User: Which surface of the tetracycline repressor does this 65-residue minibinder cover?

Target sequence: MTKGQAEVIQAALQVLNDQGYAGVSLRAVARQMGVRMNTVVWHVKSKKRLDELMADAIVAGVSLEGLPKHWQKRAAELARRYRRALLAYRDGASVVVGTYAAEPATLAVADALTAAFLDGGFTEQEAAWTCWCVAYLTLGLCQEEQALPRAPVAESESEHLGALHRTWPFVQDGSFDERFDYGIAKLIAR

Starting binder: MDDLIESFYRGDSEYSRRGRGRYSEEEVRALFKAFFDDDAFDEIDYDDDEDVLWEAFLDFIERNR

Predicted complex (target, then binder):
Amino acid sequence: MTKGQAEVIQAALQVLNDQGYAGVSLRAVARQMGVRMNTVVWHVKSKKRLDELMADAIVAGVSLEGLPKHWQKRAAELARRYRRALLAYRDGASVVVGTYAAEPATLAVADALTAAFLDGGFTEQEAAWTCWCVAYLTLGLCQEEQALPRAPVAESESEHLGALHRTWPFVQDGSFDERFDYGIAKLIAR
Amino acid sequence: MDDLIESFYRGDSEYSRRGRGRYSEEEVRALFKAFFDDDAFDEIDYDDDEDVLWEAFLDFIERNR
Repeated sequence: MTKGQAEVIQAALQVLNDQGYAGVSLRAVARQMGVRMNTVVWHVKSKKRLDELMADAIVAGVSLEGLPKHWQKRAAELARRYRRALLAYRDGASVVVGTYAAEPATLAVADALTAAFLDGGFTEQEAAWTCWCVAYLTLGLCQEEQALPRAPVAESESEHLGALHRTWPFVQDGSFDERFDYGIAKLIAR
Repeated sequence: MDDLIESFYRGDSEYSRRGRGRYSEEEVRALFKAFFDDDAFDEIDYDDDEDVLWEAFLDFIERNR
């Protein structure tokens, strides 16, 4: 990655935080940098490529240092770091979803997580598919967390529903942190 | 820039095919460089549709023949 490309990516992440993903455009990035749009295009070619580079830069926030030796704790810690990296930027999960390009930071995190599962005795298929499930759960929950607030649903709307009514107190309770930890624990159980 | 010109040659859009049939690679490269540096380039809004870019490029070529 060139110095000029890195500067474009950092400007794009700043636009992301200031205006949300809907505000990220080649022109908006050029404006943020005080340069012509052709300068931005020279470094990143297209909006699609900019999105791929932004996604990998967000995932690069996942440190692979100081990870637990025990595979289960290591997988859980990697998942938590991935969640933090996505939440570090406004709409960060939306940038990353659908951009599973073969980029260095993204591949390094996927490799580290897969290695934890292999260490835990997962088959090759189990390790690969559990890694996907960790990614899906984390991205989906982060997108939900980063979405606009919603009004709570009134209890009266569930009274005619058997299972939903019985569970209603828990449907409206629990933080995103708690739901994430619950889901990750289920995915990494042996 | 070279990646963008290469995308033009690899594209399946009507505009990419028209360009490949009319102009050599050397001609396209020289013309696109001039287009890329032109002030009007900054006004092209193509984030989600590269066909907008290629239409503008072909129009640029026709104006400068």

Model: It covers helices and loops where the target's hydrophobic Leu26, Met37, Val41 and Trp42 lie among polar Ser25, Asn38 and Ser46 and basic Arg27, Arg36, Lys45, Lys47 and Lys48. All structures here are modelled, so every effect on binding is a prediction, not a measurement. Each candidate is compared with the parent sequence, the best design so far.

User: The binder's loop residue Asp47 touches target Ser25 and Lys47 and hydrogen-bonds to the Leu26 backbone. Does p.Asp47Lys improve binding, or is it a liability?

Model: It's a predicted liability, with no reliable bound arrangement. Lysine probably forfeits the hydrogen bond and repels target Lys47.

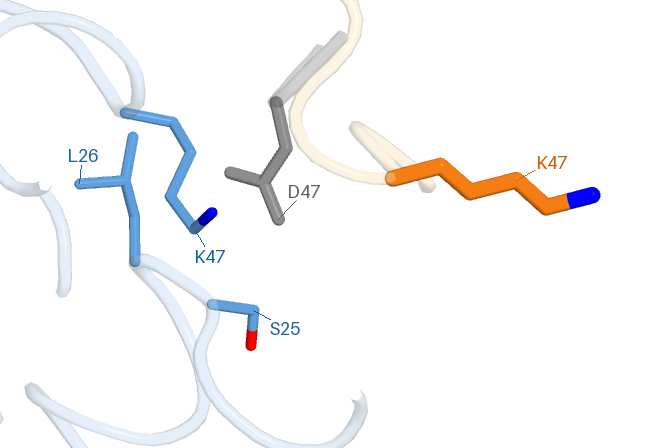
Substitution p.Asp47Lys overlaid on the parent's pose, with the old side chain gray, the new orange, and target Ser25, Leu26 and Lys47 blue. Here and below, any dashes link polar atoms that lie close in one sampled model; the description keeps to bonds found in a majority of the models.

User: Binder Phe36, in helix 3, rests against target Asn38, Val41 and Trp42, while binder Glu50 grazes target Ser46. With p.Phe36Ile and p.Glu50Arg, would the complex be more or less stable?

Model: Less stable, by prediction, and the binder's placement becomes uncertain. Lost aromatic surface or added positive charge could be responsible.

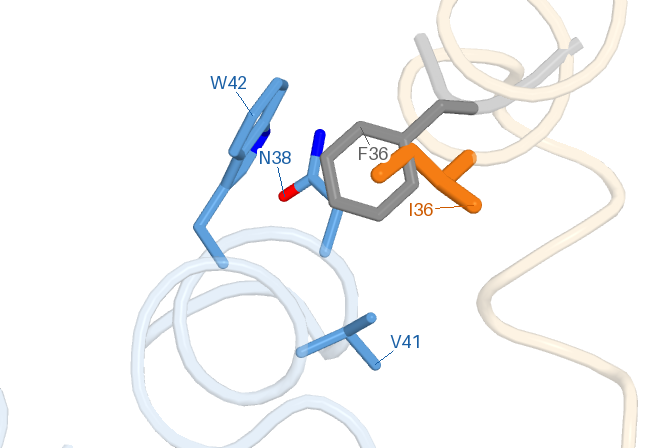
Substitution p.Phe36Ile beside target Asn38, Val41 and Trp42.

User: Binder Leu31 has no steady target contact, while loop residue Tyr46 meets target Leu26 and hydrogen-bonds to the Lys45 backbone. With p.Leu31Tyr and p.Tyr46Ile, does the binder hold on any differently?

Model: Yes, it is predicted to lose hold, and no dependable complex emerges. Isoleucine may lack tyrosine's reach, or the added ring may disturb helix 3.

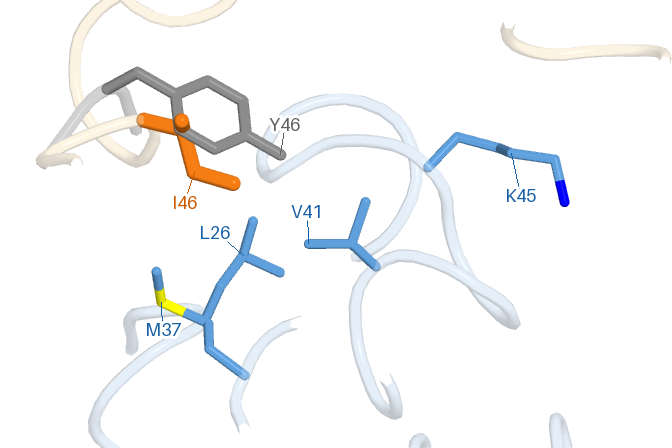
Substitution p.Tyr46Ile beside target Leu26, Met37, Val41 and Lys45.

User: Binder Phe41, in helix 4, lies against target Met37, Asn38 and Val41. Does p.Phe41Ala weaken the interaction?

Model: Yes, the computed interaction weakens, leaving no clear docking position. A methyl group presumably cannot fill the ring's space.

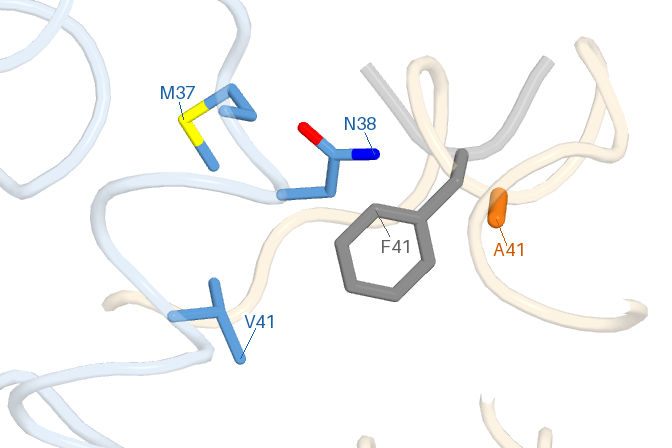
Substitution p.Phe41Ala beside target Met37, Asn38 and Val41.

User: Binder Leu4 touches target Lys45, and binder Glu43 hydrogen-bonds through its backbone to target Arg27. Rate p.Leu4Gln with p.Glu43Tyr.

Model: Most likely harmful to predicted binding. The new contacts are unresolved, but losing either a hydrophobic contact or an acid near arginine might matter.

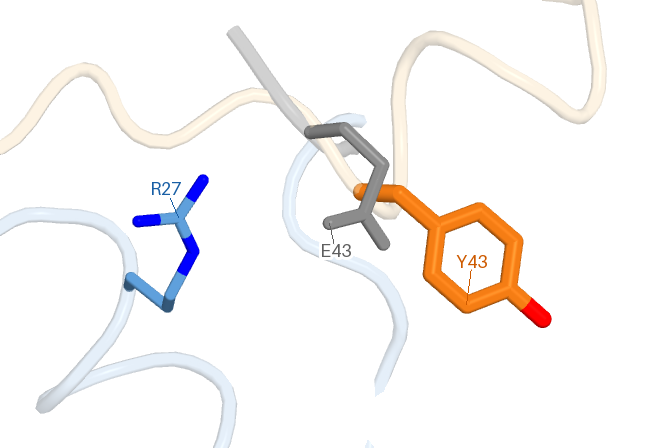
Substitution p.Glu43Tyr overlaid on the parent's pose near target Arg27.

User: Binder Asp42, next to Glu43 in helix 4, forms a salt bridge with target Arg36 and hydrogen bonds with Arg27 and Met37. Do p.Asp42Pro and p.Glu43Lys improve binding, or are they a liability?

Model: They're a predicted liability, without a trustworthy pose. Proline removes the carboxylate and may distort the helix, while lysine brings positive charge toward the arginines.

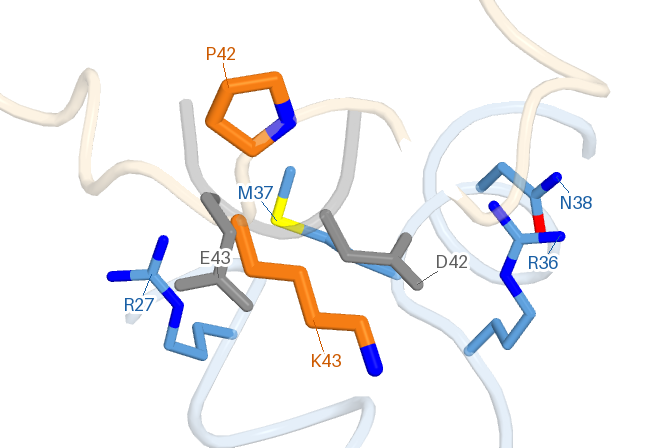
Substitutions p.Asp42Pro and p.Glu43Lys overlaid on the parent's pose near target Arg27, Arg36, Met37 and Asn38.

User: The binder's loop residue Asp38 hydrogen-bonds through its backbone to target Arg36. Would p.Asp38Ser make the complex more or less stable?

Model: More stable in the prediction, so this becomes the parent sequence. The backbone bond persists, and binder Asp37 gains a hydrogen bond to target Asn38. Serine may let the loop settle more favorably.

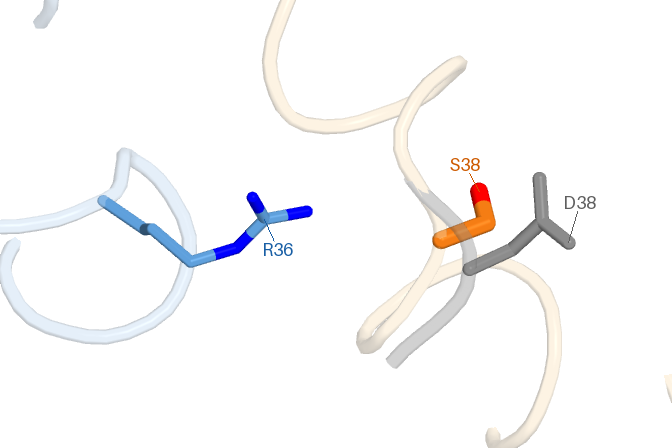
Substitution p.Asp38Ser beside target Arg36.

User: Binder Asp3, in helix 1, now lacks a steady contact, while Phe36 meets target Asn38, Val41 and Trp42. With p.Asp3Phe and p.Phe36Trp, does the binder hold on any differently?

Model: Yes, it is predicted to hold on far better, and both carry forward. Phe3 lies against target Val41 and Lys45, and Trp36 keeps the old ring's partners. Binder Asp48 gains contact with target Ser46 and hydrogen bonds to the Lys47 and Lys48 backbones, although binder Asp42 and Tyr46 lose their bonds to target Arg27 and Lys45, respectively. The rings plausibly bury more hydrophobic surface, but neither can be credited alone.

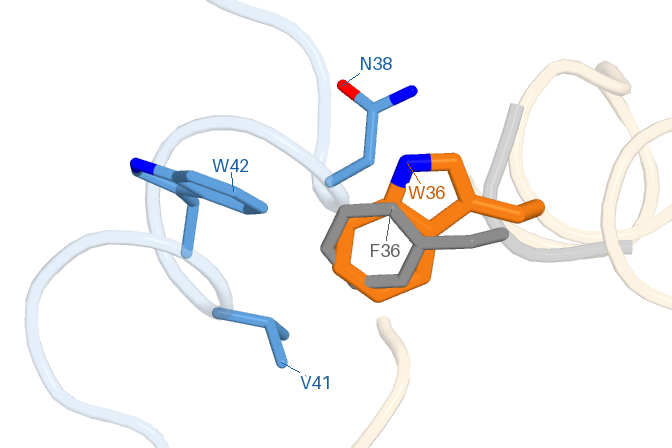
Substitution p.Phe36Trp beside target Asn38, Val41 and Trp42.

User: Binder Leu4 brushes target Val41, and binder Asp37, in helix 3, hydrogen-bonds to target Arg36 and Asn38. Do p.Leu4Phe and p.Asp37Gln weaken the interaction?

Model: Yes, the modelled interaction weakens greatly. Phe4 takes over Phe3's contact with target Val41, and Gln37 keeps only the backbone bond to Arg36. The neighboring rings may compete, though the substitutions' effects aren't separable.

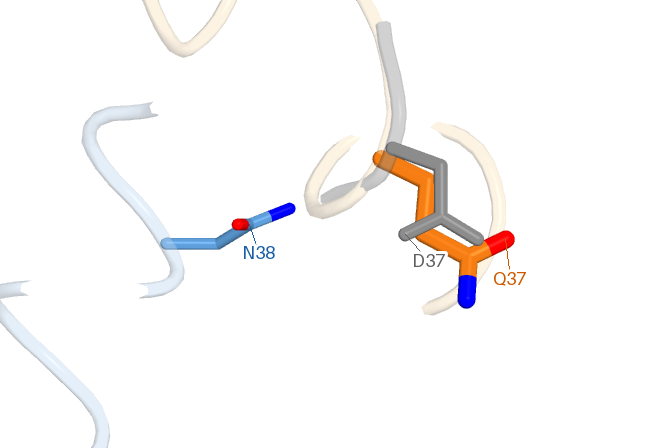
Substitution p.Asp37Gln beside target Asn38.

User: Binder Phe3 covers target Val41 and Lys45, and binder Asp39, in helix 4, forms a salt bridge with target Arg36. Rate p.Phe3Val with p.Asp39Leu.

Model: Most likely very harmful, with no convincing complex predicted. Shrinking the hydrophobic side chain, removing the charge pair, or both could explain it.

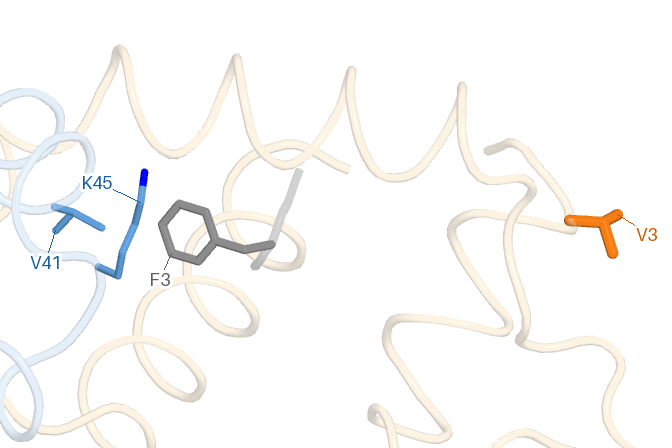
Substitution p.Phe3Val overlaid on the parent's pose near target Val41 and Lys45.

User: Binder Leu4 skims target Val41, and the backbone of binder Ser38 bonds to target Arg36. Do p.Leu4Met and p.Ser38Met improve binding, or are they a liability?

Model: They're a large predicted liability. Met4 grazes target Val41 and Lys45, and Met38 keeps the backbone bond. Despite some new packing elsewhere, binder Asp37, Phe41 and Asp48 lose contacts with target Asn38, Val41 and Ser46, respectively, suggesting a shifted fit.

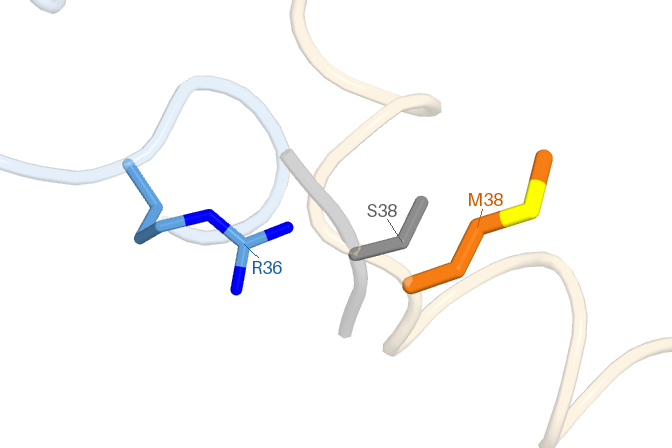
Substitution p.Ser38Met beside target Arg36.

User: Binder Ser7, in helix 1, has no lasting contact, and loop residue Ile44 lightly touches target Arg27 and Met37. With p.Ser7Asp and p.Ile44Leu, would the complex be more or less stable?

Model: More stable, as computed, and both join the parent sequence. Their own contacts are unchanged, but binder Tyr46 now reaches target Met37. Loop repacking or extra negative charge might help; the contacts don't settle which.

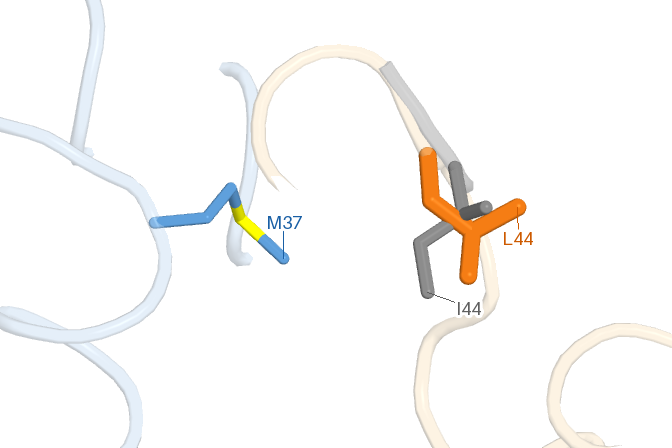
Substitution p.Ile44Leu beside target Met37.

User: Binder Leu44 grazes target Arg27 and Met37, and binder Tyr46 rests on target Leu26 and Met37. With p.Leu44Val and p.Tyr46Phe, does the binder hold on any differently?

Model: Yes, its predicted hold drops sharply. Both residues keep the same partners, so the contacts don't explain the loss.

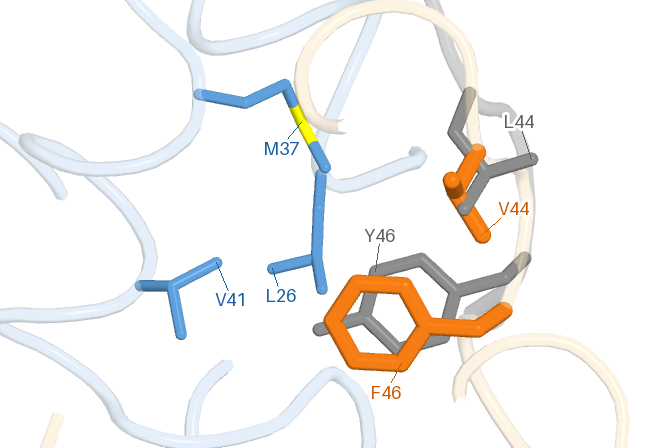
Substitutions p.Tyr46Phe and p.Leu44Val beside target Leu26, Met37 and Val41.

User: Binder Asp37 bonds to target Arg36 through its backbone and to Asn38 through its side chain. Does p.Asp37Met weaken the interaction?

Model: No, the predicted interaction is essentially unaffected, and the parent sequence stays. Met37 keeps only the backbone bond, suggesting the Asn38 bond is dispensable. Binder Asp42 regains its bond to target Arg27, while binder Tyr46 leaves target Leu26.

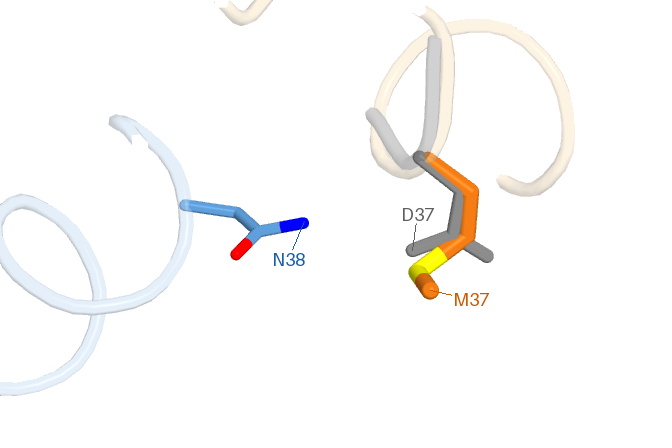
Substitution p.Asp37Met beside target Asn38.

User: Binder Asp47 still touches target Ser25 and Lys47 and bonds to the Leu26 backbone. Rate p.Asp47Tyr.

Model: Most likely very harmful to predicted binding. Tyrosine touches only target Lys47, against which binder Asp48 no longer packs. As with lysine here, the site seems to prefer a small, acidic hydrogen-bond acceptor.

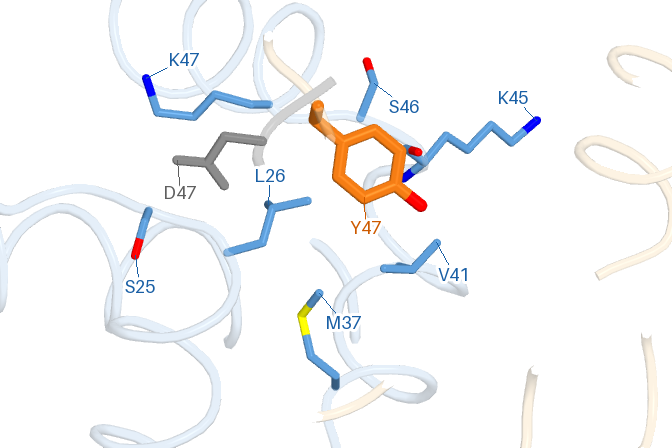
Substitution p.Asp47Tyr with target residues including Ser25, Leu26 and Lys47.

User: Which candidate ranks highest, and what does this target want?

Model: The best combines p.Asp3Phe, p.Ser7Asp, p.Phe36Trp, p.Asp38Ser and p.Ile44Leu. It is predicted to bind far better than the start, with a confidently modelled interface.

Its sequence: MDFLIEDFYRGDSEYSRRGRGRYSEEEVRALFKAFWDSDAFDELDYDDDEDVLWEAFLDFIERNR

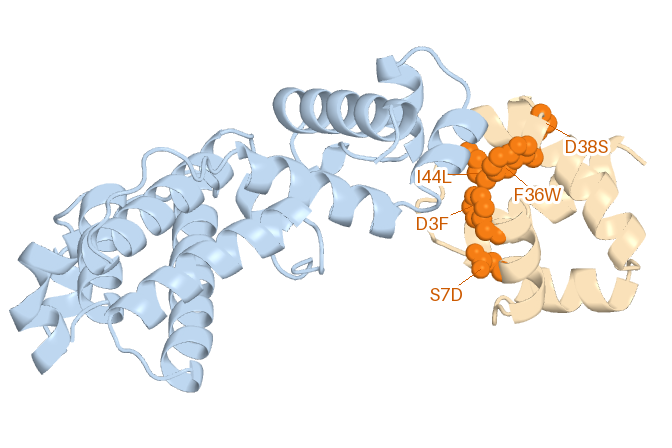
The final complex, with the target pale blue, the binder pale orange, and side chains that differ from the start as orange spheres.

The predictions favor aromatic rings at binder positions 3, 36 and 41, gathered around target Val41, plus Tyr46 against target Leu26 and Met37. Around these they favor acids: binder Asp39 and Asp42 paired with target Arg36, and binder Asp47 and Asp48 bonded to the target's backbone. In the binder's loops they favor a small serine at 38 and, less certainly, leucine at 44, while position 37 tolerates methionine.

They disfavor trimming the rings, replacing Asp47 with lysine or tyrosine, and adding positive charge near this basic surface. Candidates that replace binder Leu4 also fare worse, though that lesson, like many here, rests on paired substitutions.